# A helical minibinder on the strands and loops of a DUF6916 protein

The starting design was a 74-residue minibinder modelled against a DUF6916 domain-containing protein from Betaproteobacteria. It laid its third helix across the target's strands, while the following loop and fourth helix met a target loop.

Target sequence: MNVPSQAQLNDTLGQTYRLVLPWGESMPVELVRVSSGVPMNTRYCCYAAEFALPAGTQLGQAVYTLAPPAPGGDALSWPLLLTPIGPAEDGPVLMEAVFHYPVPQVQAESAGA

Starting design: SKLLRKLVKELRKNAGNDSSKLLKLAKEVLKQFGFSKKTRNRIFSHLVHLVYQHPNVPVSEFIDAFALLIEAAQ

Along the third helix, the binder's Asn41, Ser45 and His49 met the target's Ile85, Thr83 and Glu96. Farther on, binder Gln53 and His54 reached target His100. All structures and binding changes described here came from computer prediction, with no laboratory measurement. Each variant was built from, and compared with, the best design so far.

## The third helix across the strands

The first variant combined H46F and H49N, and was predicted to impair binding severely. Binder His49 had packed against target Leu81, Thr83, Ala97 and Val98, hydrogen bonding to Thr83 and the Glu96 backbone. The smaller asparagine kept only Val98. Binder Phe46 lost histidine's hydrogen bond to the target's Val38 backbone and lay against Cys46, Val98 and His100. Either change could have contributed.

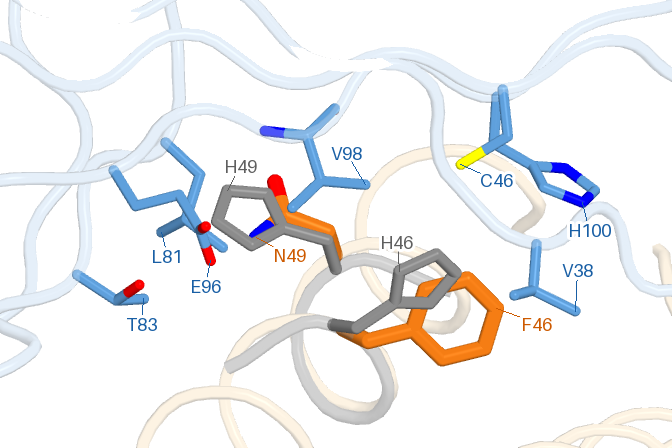
H46F and H49N near target Val38, Cys46, Thr83 and Val98, with old side chains gray, new ones orange and target residues blue. These views use one predicted model apiece and draw its polar contacts as dashes; the text counts only contacts that most of the models share.

With N41W, V48Q and H54A, predicted affinity decreased sharply. The binder's bulky Trp41 left target Ile85 for Gln61, Thr83 and the Pro84 backbone, and its Gln48 hydrogen bonded to Gln61. Binder His54 had packed on target Met40, Tyr44 and His100 and hydrogen bonded to the last; alanine could do none of this. The whole binder shifted, making the loss hard to assign.

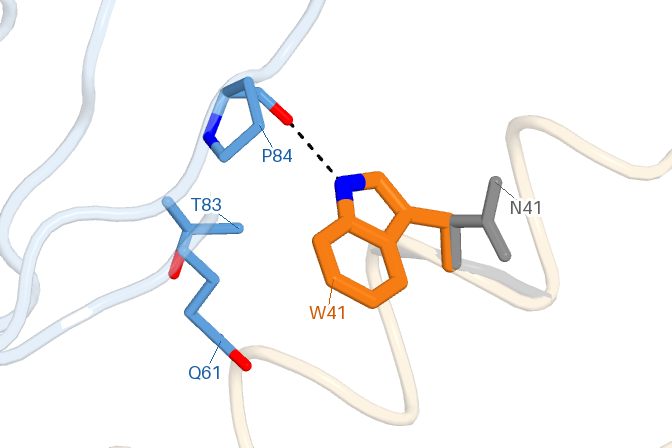
N41W beside target Gln61, Thr83 and Pro84, with the old binder laid onto the new pose.

The predicted effect of H49V, Q53N and L68K was strongly negative. Binder Val49 retained only packing on target Val98. Asn53, a carbon shorter than glutamine, no longer hydrogen bonded to the target backbone at Val98 and His100. Binder Lys68 gained a hydrogen bond to the target's Met40 backbone, apparently too little to compensate.

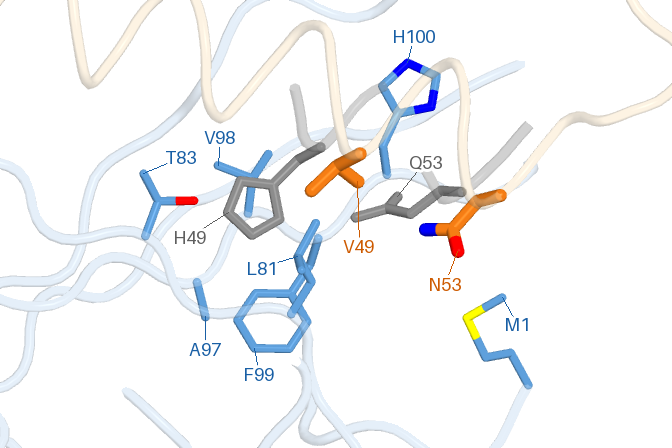
H49V and Q53N with target Leu81, Thr83, Val98 and His100.

Next came K38I, R42W and H49F, which were predicted to impair binding greatly. The complex was too uncertain for new contacts to be read. Chemically, the changes removed binder Arg42's salt bridge to target Glu50 and the hydrogen-bonding nitrogens of His49. Binder Lys38 had only brushed the target.

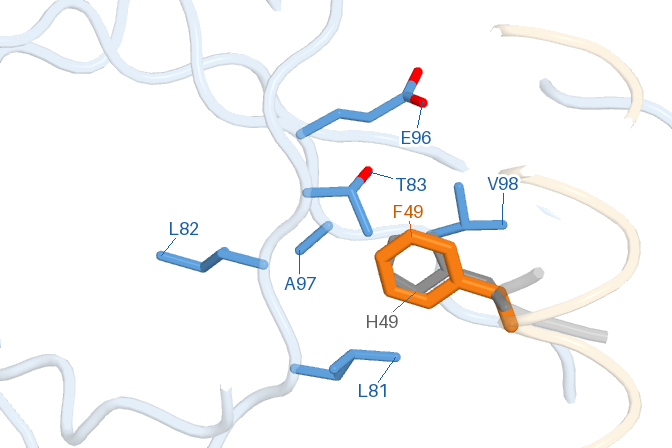
H49F among target Leu81, Thr83, Glu96 and Val98.

## The far end of the third helix and the fourth helix

Y52K was predicted to improve binding. The binder's tyrosine had packed on target Val63 and Leu81, whereas lysine touched only Leu81, presumably through its hydrocarbon stem. The aromatic ring was evidently dispensable, although the contacts did not explain the gain. Lys52 was carried forward.

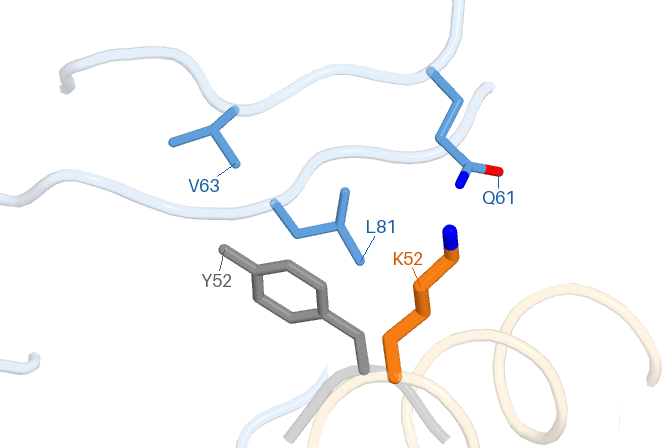
Y52K near target Gln61, Val63 and Leu81.

Predicted affinity decreased markedly with V57I, L69V and A72V. Binder Val57 had packed on target Met40, but isoleucine only grazed Tyr44. The shorter Val69 largely withdrew from target Val38, which binder Val72 now touched. Even exchanges among hydrophobic side chains can spoil a close fit, and that may have happened along this target loop.

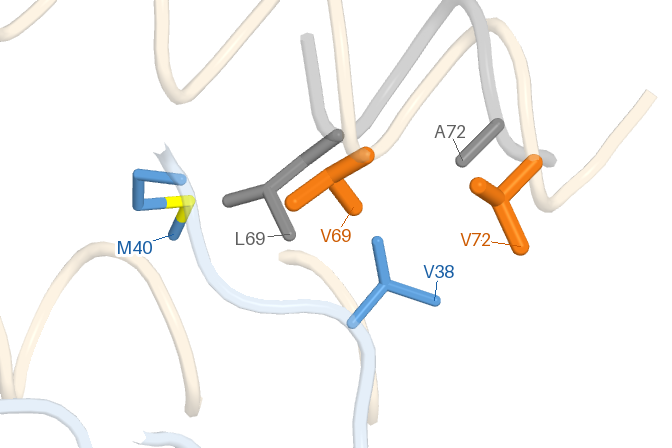
L69V and A72V beside target Val38 and Met40, with the old binder laid onto the new pose.

## The middle of the helix and its flanks

Pairing H49V with L50V had a large negative predicted effect. Binder Val50 packed on target His100 just as leucine had. Val49 touched target Leu81 and Val98 but could not replace histidine's hydrogen bonds, and binder Ser45 lost its bond to target Glu96. The contacts pointed more toward position 49.

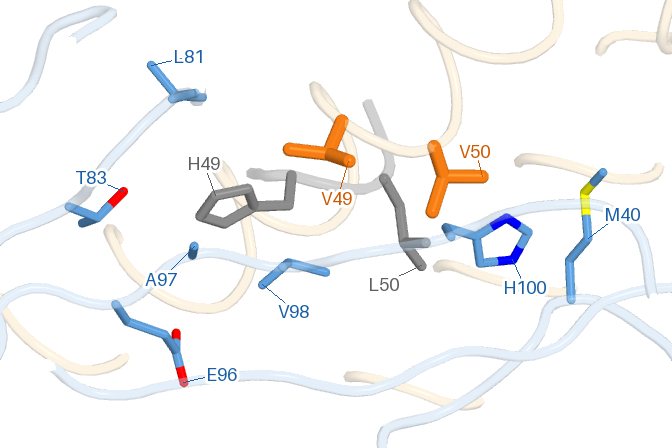
H49V and L50V with target Leu81, Thr83, Val98 and His100.

A variant carrying N41M, S45T and A72T was predicted to impair binding substantially. No reliable placement of the binder emerged. Methionine could not reproduce binder Asn41's hydrogen bond to the target's Ile85 backbone, and threonine added a methyl group where Ser45 had fitted against target Thr83 and Glu96. Binder Ala72 had been peripheral. The cause remained unresolved.

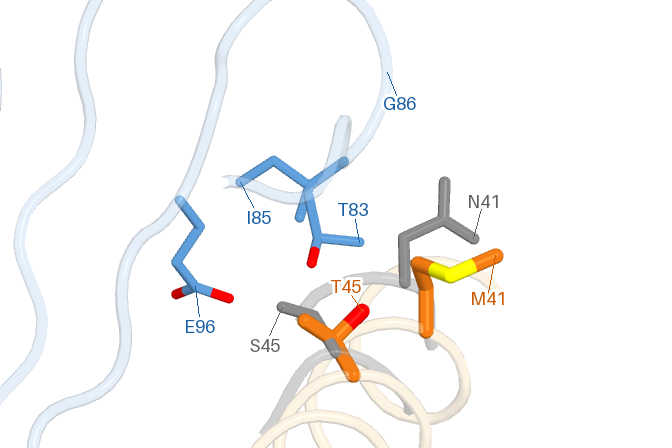
S45T and N41M near target Thr83, Ile85 and Glu96.

With H49Q alone, predicted affinity decreased steeply. Glutamine kept histidine's packing partners and its hydrogen bond to the target's Glu96 backbone, but exchanged the Thr83 hydrogen bond for one to the Leu81 backbone. Nearby, binder His46 lost hold of target Val38. A flexible amide apparently could not replace the flat ring, even with similar neighbours.

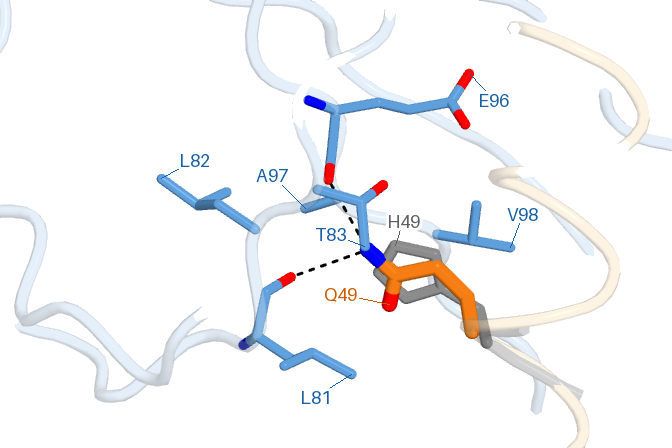
H49Q among target Leu81, Thr83, Glu96 and Val98.

R42E and H54N together were predicted to impair binding severely. The model gave no dependable arrangement of the two chains. Glutamate put a negative charge where binder Arg42 had paired with target Glu50, so repulsion was plausible. Asparagine also removed the binder ring that had rested on target Met40, Tyr44 and His100.

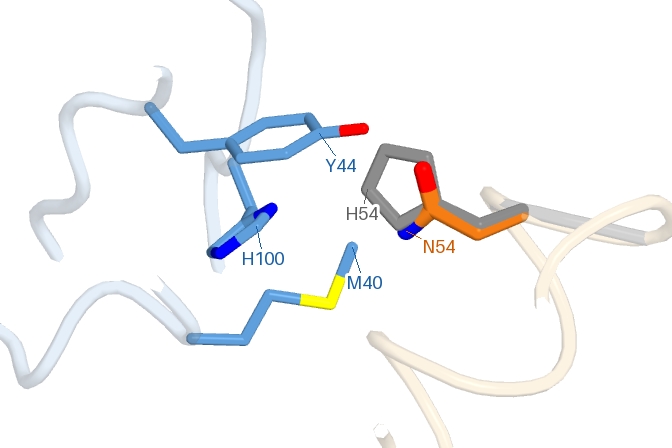
H54N near target Met40, Tyr44 and His100, with the variant laid onto the earlier design's pose.

For K38Y, H49V and Q53N, the predicted effect was strongly negative. Binder Tyr38 packed on target Ile85 and Gly86, which lysine had hardly touched. However, Val49 lacked histidine's hydrogen bonds, Asn53 made no consistent contact, and the binder moved on the target. Any contribution from the tyrosine was obscured.

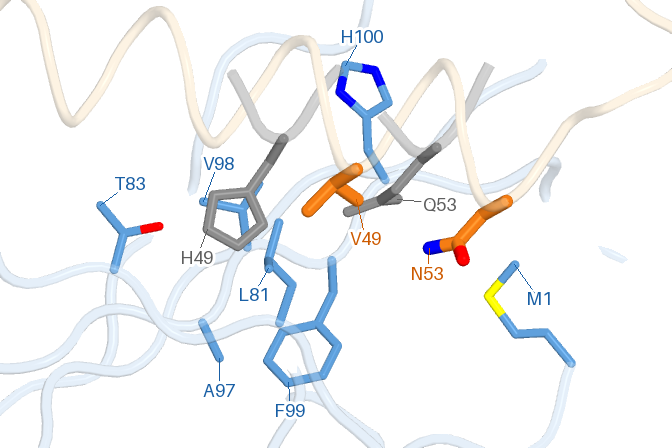
H49V and Q53N beside target Leu81, Thr83, Val98 and His100.

## The pocket at Thr83 and neighbouring contacts

The combination of K38R, S45K and L69Q greatly decreased predicted affinity. Binder Lys45 gave up serine's hydrogen bonds to target Thr83 and Glu96, packing on Thr83 and reaching the Pro84 backbone instead. Despite its charge, it formed no salt bridge with Glu96, perhaps being too long. Binder Arg38 touched target Ala88 and Gln69 stayed against target Val38, but binder His46 lost its contact there.

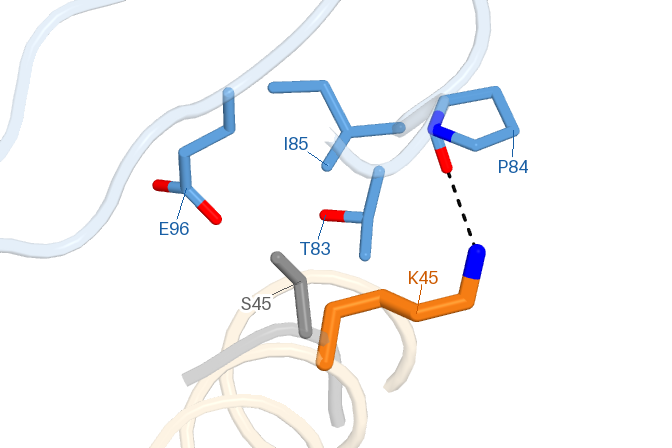
S45K with target Thr83, Pro84 and Glu96.

K38Q, S45M and L68K were also predicted to impair binding heavily. The binder's position could not be established with confidence. Its residues 38 and 68 had made only glancing contacts, so the likelier cause was replacing the small Ser45 with a long side chain lacking a hydroxyl.

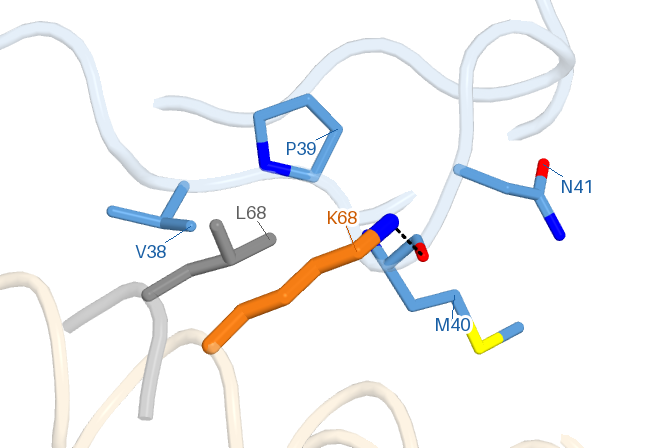
L68K beside target Val38, Pro39 and Met40.

The predicted effect of V48T with L50V was positive. Binder Thr48 sat lightly against target Gln61 and Thr83, as valine had, and Val50 preserved the packing on target His100. Binder Leu68 also settled onto target Met40. A subtle adjustment of fit was possible, but neither change could be credited alone. Both were kept alongside Lys52.

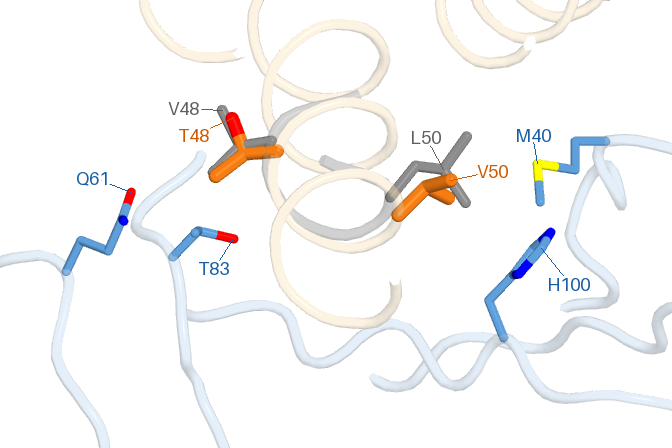
L50V and V48T near target Met40, Gln61, Thr83 and His100.

Predicted affinity decreased sharply with S45A and K52E. Binder Ala45 touched target Thr83 but could not hydrogen bond to it or to Glu96, and binder Asn41 lost its bond to the target's Ile85 backbone. Glu52 still packed on target Leu81. Smallness alone seemed insufficient at position 45, though the charge reversal at 52 could also have mattered.

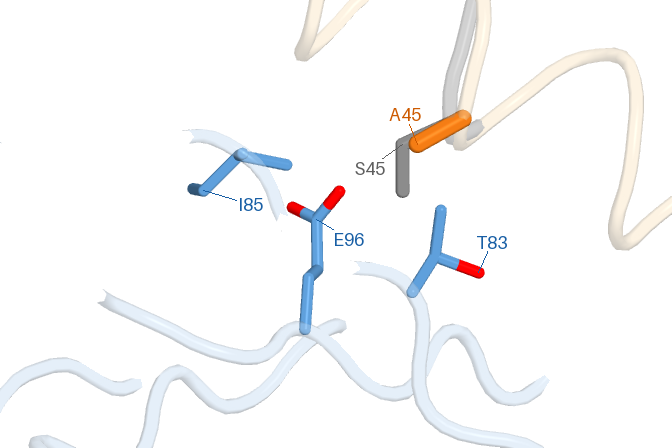
S45A with target Thr83, Ile85 and Glu96.

On its own, H49V had a large negative predicted effect. Valine retained packing on target Leu81 and Val98 but lost histidine's hydrogen bonds. The disturbance spread along the helix: binder Asn41 left target Ile85, and Ser45 lost its bond to target Glu96. This change alone could therefore have accounted for the earlier losses in variants containing it.

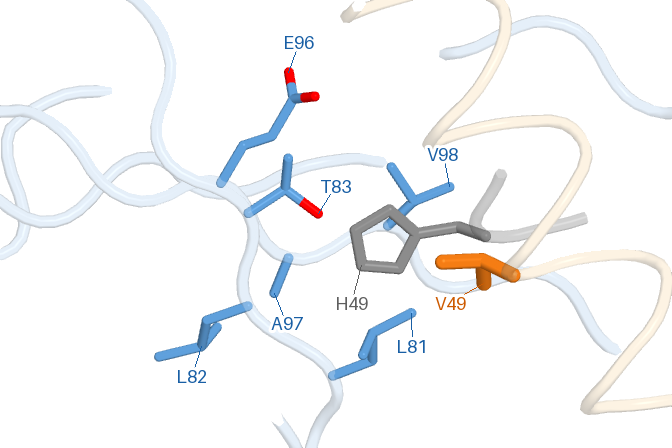
H49V among target Leu81, Thr83, Glu96 and Val98.

## The start of the third helix and the Val38 loop

Together, K38Y, H46F and L69N were predicted to improve binding. Where lysine had made almost no contact, binder Tyr38 packed on target Glu50 and hydrogen bonded to it and to Arg33. Binder Arg42 added a hydrogen bond to target Ser35 and a salt bridge to Glu96. Phe46 packed on target Cys46, giving up the hydrogen bond to the target's Val38 backbone, which binder Asn69 now supplied.

All three changes were carried forward, with no way to divide the credit. K38Y and H46F had each appeared in poorer variants that also replaced His49, a reminder that a group's outcome need not apply to each member.

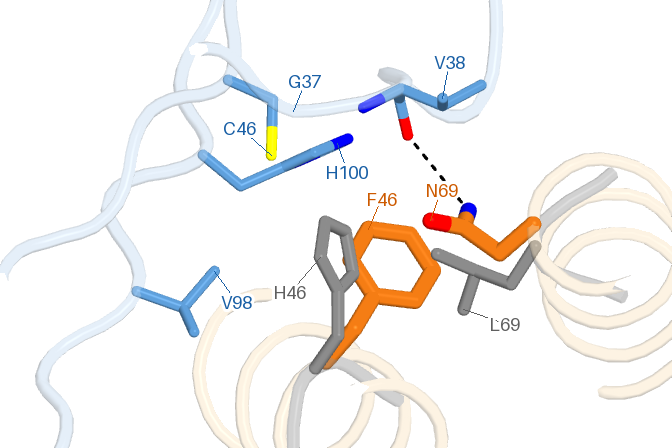
H46F and L69N near target Gly37, Val38, Cys46 and Val98.

N41M left predicted affinity essentially unchanged. Methionine lost the hydrogen bond to the target's Ile85 backbone but still packed on that residue, suggesting that packing sufficed in this design. The binder kept Asn41.

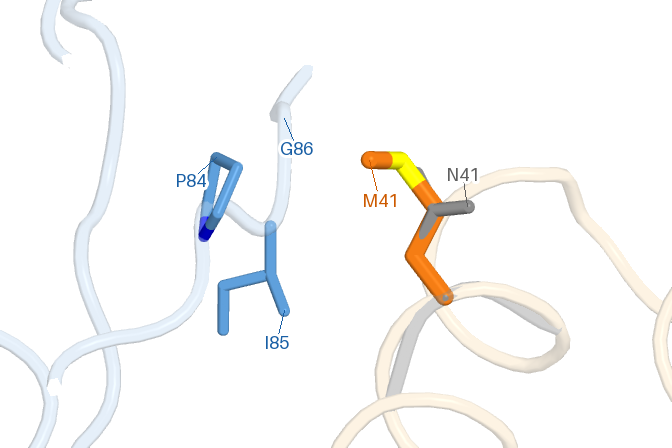
N41M beside target Pro84, Ile85 and Gly86.

## What this target wants from a binder

The best design overall carried K38Y, H46F, V48T, L50V, Y52K and L69N. Its interface was modelled with confidence, and it was predicted to bind far better than the starting design.

Final design: SKLLRKLVKELRKNAGNDSSKLLKLAKEVLKQFGFSKYTRNRIFSFLTHVVKQHPNVPVSEFIDAFALNIEAAQ

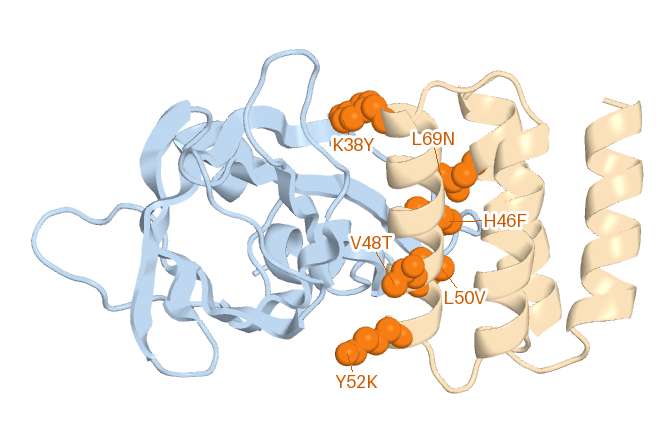
The whole final complex, with the target pale blue, the binder pale orange and the side chains that differ from the start as orange spheres.

The predictions most clearly favored histidine at binder position 49, combining packing on target Leu81, Thr83, Ala97 and Val98 with hydrogen bonds to Thr83 and the Glu96 backbone. One helical turn away, they favored Ser45, a small hydroxyl side chain linking target Thr83 and Glu96. They also supported keeping binder Arg42 opposite target Glu50 and Glu96, and Gln53 and His54 against target His100. These four residues were only changed alongside others, so the evidence for each was less direct.

The surrounding binder positions allowed more choice. The favored combination placed tyrosine at 38 against target Arg33 and Glu50, phenylalanine at 46 against target Cys46, and asparagine at 69 on the target's Val38 backbone. Compact threonine and valine suited binder positions 48 and 50, lysine was preferred to tyrosine at 52, and either asparagine or methionine served at 41.

The predictions argued against replacing binder His49, even with glutamine. More tentatively, they disfavored enlarging Ser45 or removing its hydroxyl, placing an acid or a bulky aromatic at 42, shortening Gln53, or losing the His54 ring.